# Reshaping a nanobody, one variant at a time

Our target is a phytanoyl-CoA dioxygenase family protein from Oxalobacteraceae.

Here is its sequence: GSGLHWDVSLAQPMPDKFQGLLYLTDCGHRDGAFHCVPGFHRQLADWLQQLPAGANPRETAEKTLVPQAVPGNAGDFVIWHQALPHCATPNYGNKPRIVQYLTYIPDEHSDHEVWI

And here is our starting nanobody, numbered sequentially rather than by an antibody scheme: EVQLQESGGGLVQAGGSLRLSCAASGSTFGIILMGWYRQAPGKQREVVAVIILRSTIYYVDSVKGRFTISRDNAKNTVYLQMNSLKPEDTAVYYCNVQRGDELTGKEWGKGTLVTVSS

Every structure and every mutation's effect is inferred from a model's prediction of the interface, not measured.

## 1. I52L+T56D+Y58G

We begin in the binder's CDR2 loop with I52L+T56D+Y58G, and computed binding goes down sharply. Originally, the binder's I52 and T56 rest against target Y104, while its Y58 covers target L22, F77 and Q100. Afterward, the model cannot place the nanobody reliably. With three simultaneous mutations we cannot assign blame, and the starting design remains the current lead.

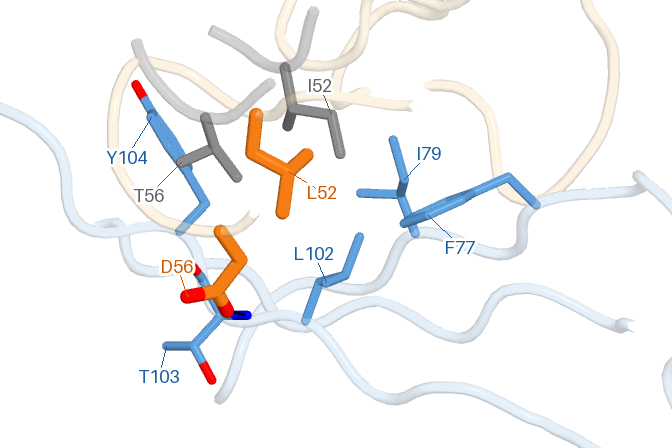
I52L and T56D near target F77, I79 and Y104, with old side chains in gray, new ones in orange and target residues in blue. These views use one predicted model apiece and draw its polar contacts as dashes; the text goes by what most predictions agree on, which may be fewer bonds.

## 2. G100L

Next comes G100L, in CDR3, and computed binding holds about level. The glycine only grazes target F18, I79, W80 and H81, whereas the leucine settles against F18. So an added hydrophobic contact does not automatically pay off, and we keep the glycine.

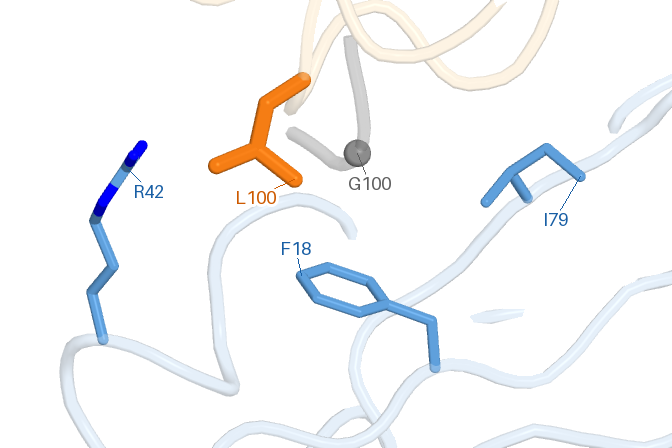
G100L with target F18, R42 and I79.

## 3. L53W+Y58L

With L53W+Y58L, both in CDR2, computed binding goes down. Binder L53 hardly reaches target F18, while the tryptophan meets target P106 and hydrogen-bonds to D107. At binder position 58, however, the tyrosine's contacts with target L22, F77 and Q100 dwindle to a faint touch on Q100. The loss may outweigh the gain, or the tryptophan may itself fit poorly. Neither mutation is kept.

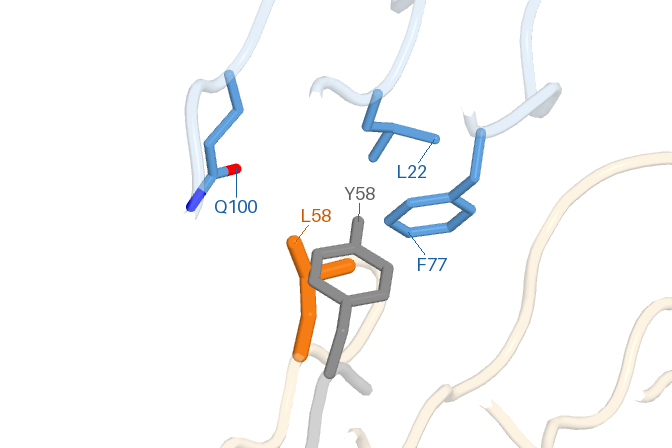
Y58L beside target L22, F77 and Q100.

## 4. L33F+L103V+T104I

Now take L33F+L103V+T104I, one mutation in CDR1 and two in CDR3. Computed binding goes up, making this the current lead. Binder L33 touches target F77 and I79, and its replacement touches only F77. Binder V103 keeps the leucine's contacts with target C36 and V70 and adds a backbone-to-backbone hydrogen bond with I79, on a target strand. Binder T104 has no steady partner, but I104 lies against target V70 and D76.

The whole pose also shifts: the binder's I32 and I52 now reach target I79, and its Q98 hydrogen-bonds to that residue's backbone. A closer fit around this largely hydrophobic strand plausibly explains the gain, though no single mutation can claim it.

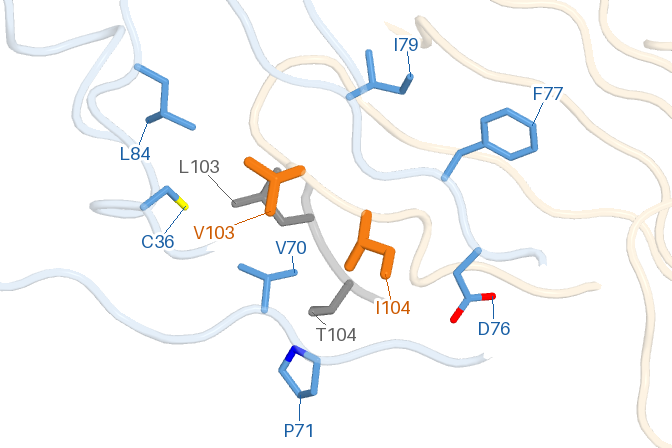
L103V and T104I among target C36, V70, D76 and I79.

## 5. Y58G

On that new background, Y58G alone sends computed binding up. The CDR2 tyrosine leans on target L22 and F77, while the glycine merely brushes V114 and I116 in the target's C-terminal tail.

The gains appear elsewhere. Binder F33 reaches target I79, framework V47 meets target I116, and binder R54 hydrogen-bonds to the backbone of target D107, although binder Q98 loses its packing against I79. Removing the ring may make room for the tail to lie along the nanobody. Notice that this mutation is also part of variant 1, so a group's result need not hold for each member. Y58G joins the current lead.

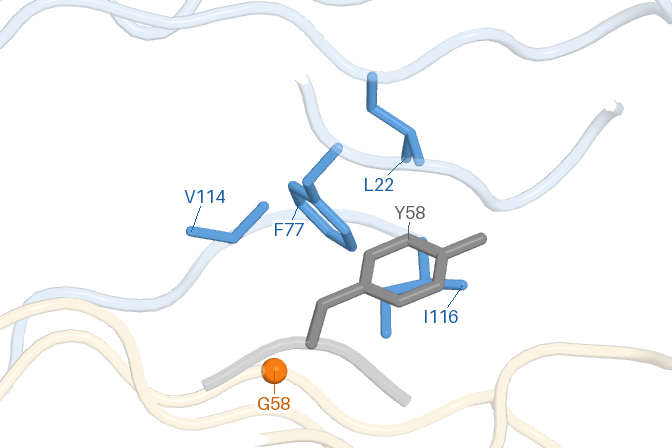
Y58G with target L22, F77, V114 and I116.

## 6. T56V

Staying in CDR2, we try T56V, and computed binding goes down steeply. The threonine sits against target H112, but the valine only skims H112 and I105. Binder V47 also loses target G75 and I116, and binder I52 loses target F77. Valine has nearly threonine's shape, with a methyl replacing the hydroxyl, so polarity here may help seat the tail. The threonine stays.

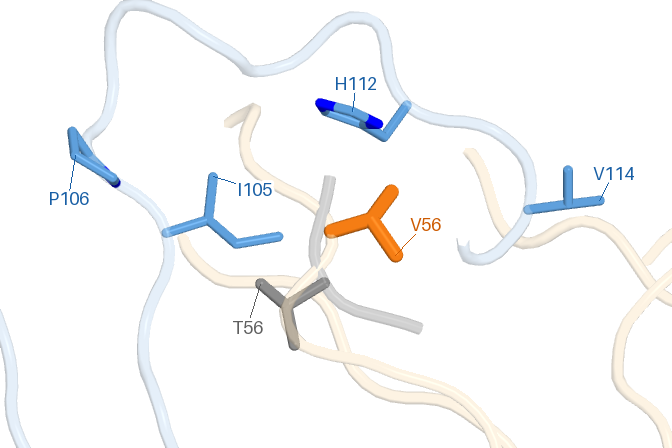
T56V near target I105, H112 and V114.

## 7. I32L+L53I+E102S

I32L+L53I+E102S changes each CDR once, and computed binding goes far down. In the current lead, binder I32 contacts target F18 and I79, binder L53 contacts target F18 and I105, and binder E102 scarcely meets target I79. The variant has no dependable predicted arrangement. Exchanging leucine and isoleucine moves a branch point, which could spoil the fit around F18, but we cannot exclude an effect of E102S. We keep none of them.

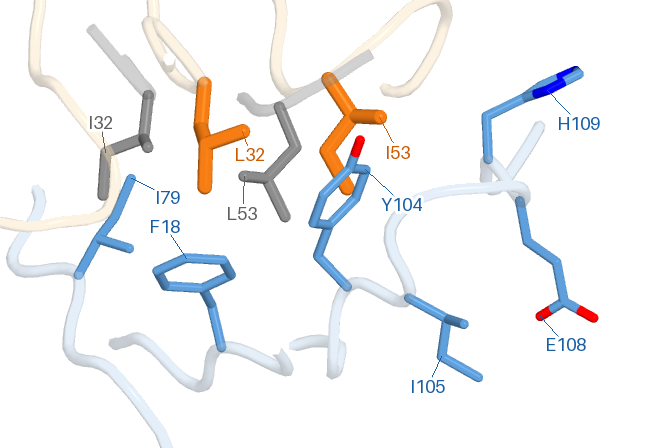
L53I and I32L around target F18, I79 and I105.

## 8. V50I+I52V

What about V50I+I52V, in CDR2? Computed binding goes down by a wide margin. Binder position 50 grows, retaining target F77 and adding I116. Position 52 shrinks, retaining target I79 but losing F77 and I105. Next door, binder L53 lets go of I105, and binder R54 loses its hydrogen bond to the target's D107 backbone. The pair's total volume is unchanged, so where the bulk sits seems to matter. The current lead stands.

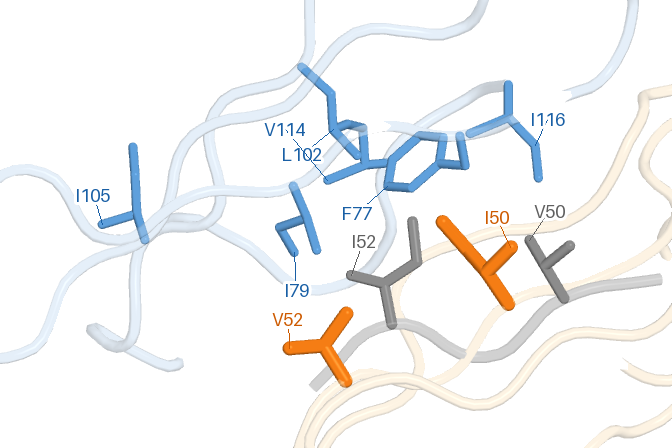
I52V and V50I with target F77, I79, I105 and I116.

## 9. S55E

The single CDR2 mutation S55E drives computed binding down sharply. The serine hydrogen-bonds to the backbone of target E108, whereas with glutamate no convincing complex emerges. Consider the neighborhood: target D107 and E108 are both acidic, so another negative charge is probably repelled. We leave this mutation behind.

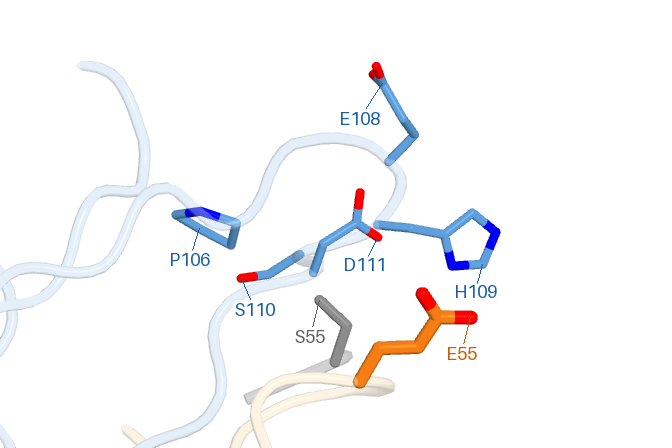
S55E beside target E108, H109, S110 and D111.

## 10. S55Y+G100R

With S55Y+G100R, spanning CDR2 and CDR3, computed binding goes up. In place of the serine's hydrogen bond, the tyrosine spreads along target D107, E108 and H109, offering a broad, uncharged surface. Binder G100 only just reaches target H41, but R100 forms a salt bridge with target D16, lies against F18 and hydrogen-bonds to H41 through its own backbone. The binder's framework Q44 also gains a hydrogen bond to target D26.

Arginine offers a greasy stem, like the leucine in variant 2, plus a charged tip. That looks suitable here, but we cannot separate its contribution from the tyrosine's. Both enter the current lead.

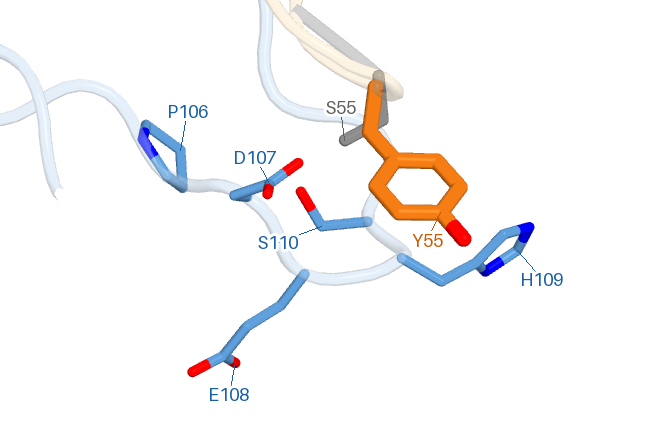
S55Y alongside target D107, E108 and H109.

## 11. F33L+L53A+G58R

Across CDR1 and CDR2, F33L+L53A+G58R takes computed binding a long way down. Beforehand, binder F33 covers target F77 and I79, binder L53 meets target F18, I105 and D107, and binder G58 lightly touches target V114 and I116. Afterward, the nanobody's placement is uncertain. Trimming two hydrophobic side chains could leave gaps, and arginine could crowd the tail. All three are dropped.

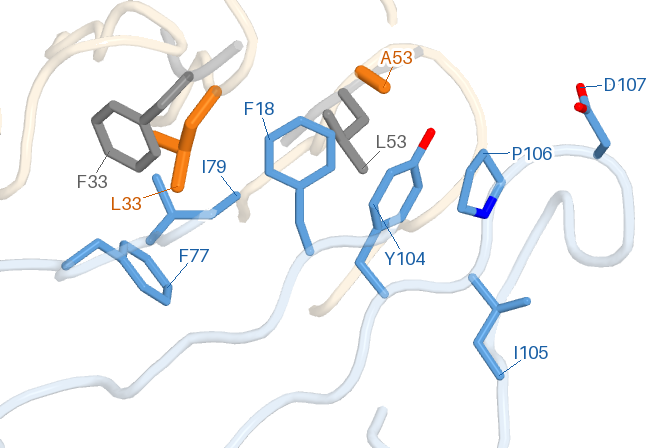
L53A and F33L with target F18, F77, I79 and I105.

## 12. L53W

Here is L53W on its own, and computed binding goes down heavily. The CDR2 leucine nestles among target F18, I105 and D107, while the tryptophan version yields no trustworthy pose. The large ring is probably too much for that space, which would also fit variant 3. We retain leucine.

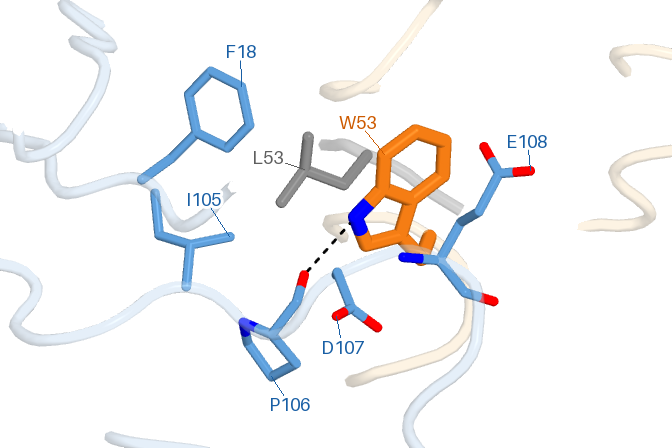
L53W near target F18, I105 and D107.

## 13. Y59L

Y59L, at the end of CDR2, leaves computed binding essentially unchanged. Tyrosine and leucine both make only glancing contact with target V114 and I116, suggesting a peripheral position. The hydrogen bond between binder Q44 and target D26 disappears, so it probably contributes little. The current lead keeps its tyrosine.

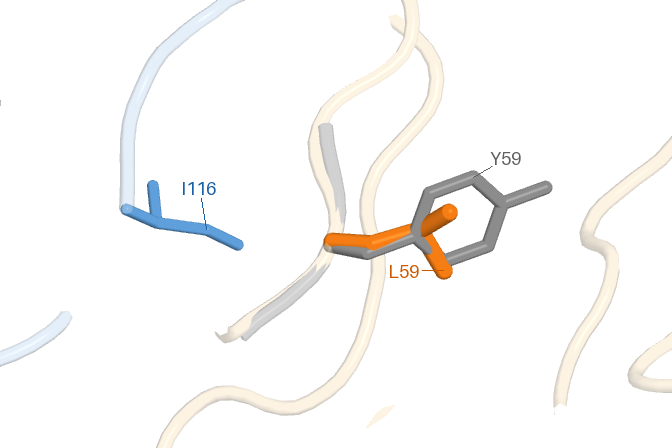
Y59L next to target I116.

## 14. I57E+Y59H

For the CDR2 pair I57E+Y59H, computed binding goes down drastically. Binder I57 normally makes backbone-to-backbone hydrogen bonds with target H112 and V114, while binder Y59 hardly engages the tail. The model cannot settle this variant on the target. Glutamate has the same backbone groups as isoleucine, so those bonds alone do not explain the result. It may favor an extended strand less, or be repelled by target E113, though histidine could contribute too. Neither is carried forward.

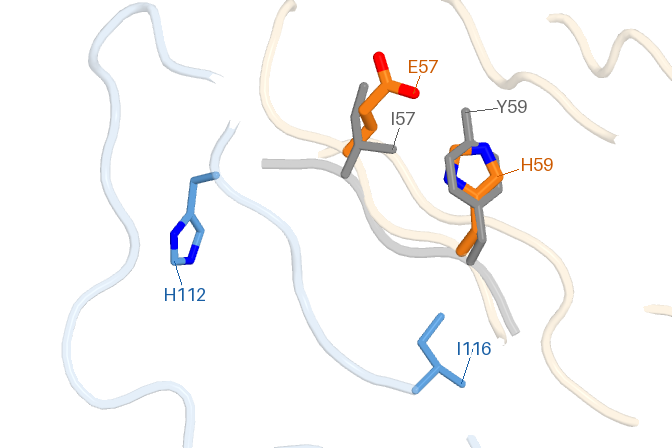
I57E and Y59H, laid onto the earlier design's pose, with target H112 and I116.

## 15. G58D+R100K

G58D+R100K alters CDR2 and CDR3, and computed binding goes far down. Binder G58 sits lightly against target V114 and I116, and binder R100 engages target D16, F18 and H41. No reliable interface remains to inspect after the change. Aspartate may put a charge beside hydrophobic tail residues, while lysine keeps arginine's charge but lacks its flat, hydrogen-bonding head. Either could matter, and we discard both.

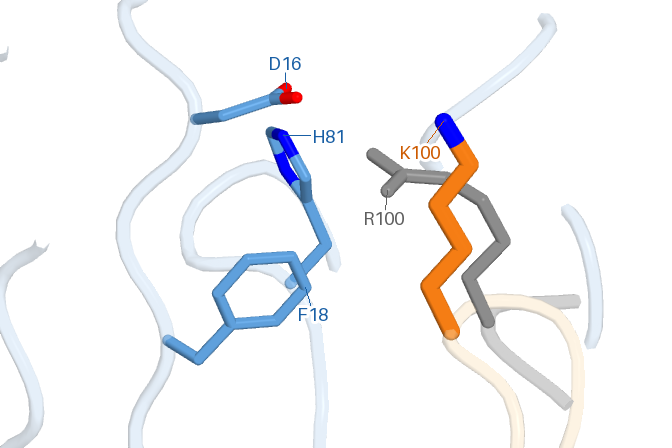
R100K with target D16, F18 and H81.

## 16. F33P+G105S

With F33P+G105S, in CDR1 and CDR3, computed binding goes down severely. Binder F33 rests on target F77 and I79, and binder G105 just skirts F77. The mutated nanobody has no well-defined position on the target. Proline removes the aromatic ring and restricts the backbone, while serine may disturb a conformation that glycine permits. The current lead is unchanged.

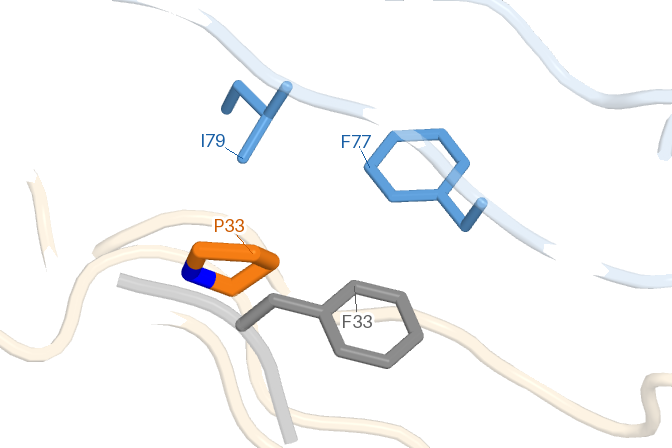
F33P beside target F77 and I79.

## 17. F33W+Y55N

F33W+Y55N, in CDR1 and CDR2, brings computed binding down sharply. We start with binder F33 against target F77 and I79, and binder Y55 along target D107, E108 and H109, and we end without a credible docking arrangement. Tryptophan may overfill the first site, and asparagine may cover too little of the second. Neither is adopted.

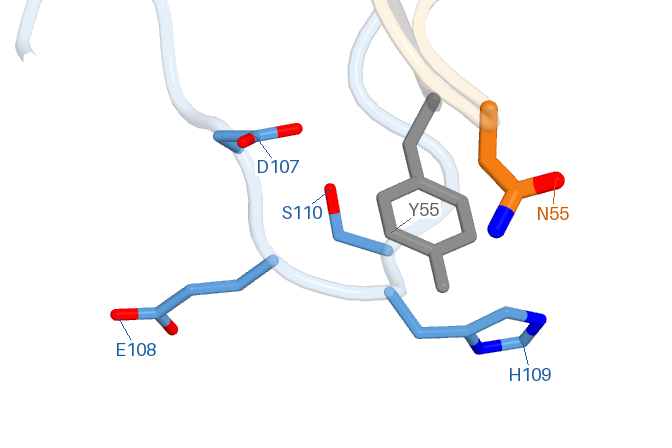
Y55N, laid onto the earlier design's pose, with target D107, E108 and H109.

## What this target wants

Our best design is variant 10, which carries L33F+S55Y+Y58G+G100R+L103V+T104I. Its computed binding is far above the start's, and its interface is predicted with confidence.

Here is its sequence: EVQLQESGGGLVQAGGSLRLSCAASGSTFGIIFMGWYRQAPGKQREVVAVIILRYTIGYVDSVKGRFTISRDNAKNTVYLQMNSLKPEDTAVYYCNVQRRDEVIGKEWGKGTLVTVSS

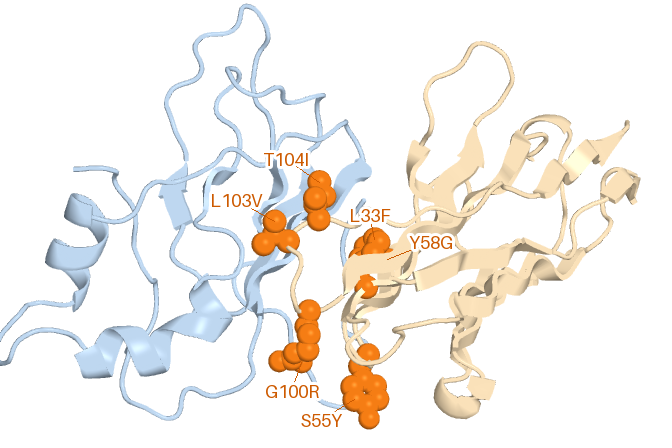
The whole final complex, with the target in pale blue, the binder in pale orange and side chains that differ from the start as orange spheres.

So what do the predictions favor? First, they favor closely fitted hydrophobic cover for target F18, F77, I79 and I105, supplied by the binder's I32, F33, V50, I52 and L53. The binder's branched V103 and I104 extend that cover to target V70, while its Q98 and V103 hydrogen-bond to the target's I79 backbone.

Second, they favor room for the target's tail along CDR2. On the binder, that means glycine at 58, polar threonine at 56, backbone pairing from I57 and an uncharged tyrosine at 55. Third, the favored design meets acidic residues with positive ones: binder R54, K64 and R100 pair with target D107, E113 and D16, respectively.

The clearest things to avoid on the binder are tryptophan at 53, glutamate at 55 and valine at 56, since each alone sharply lowers computed binding. Charges at 57 or 58 and further reshuffling of the hydrophobic side chains also look unfavorable, although that evidence comes from combined mutations.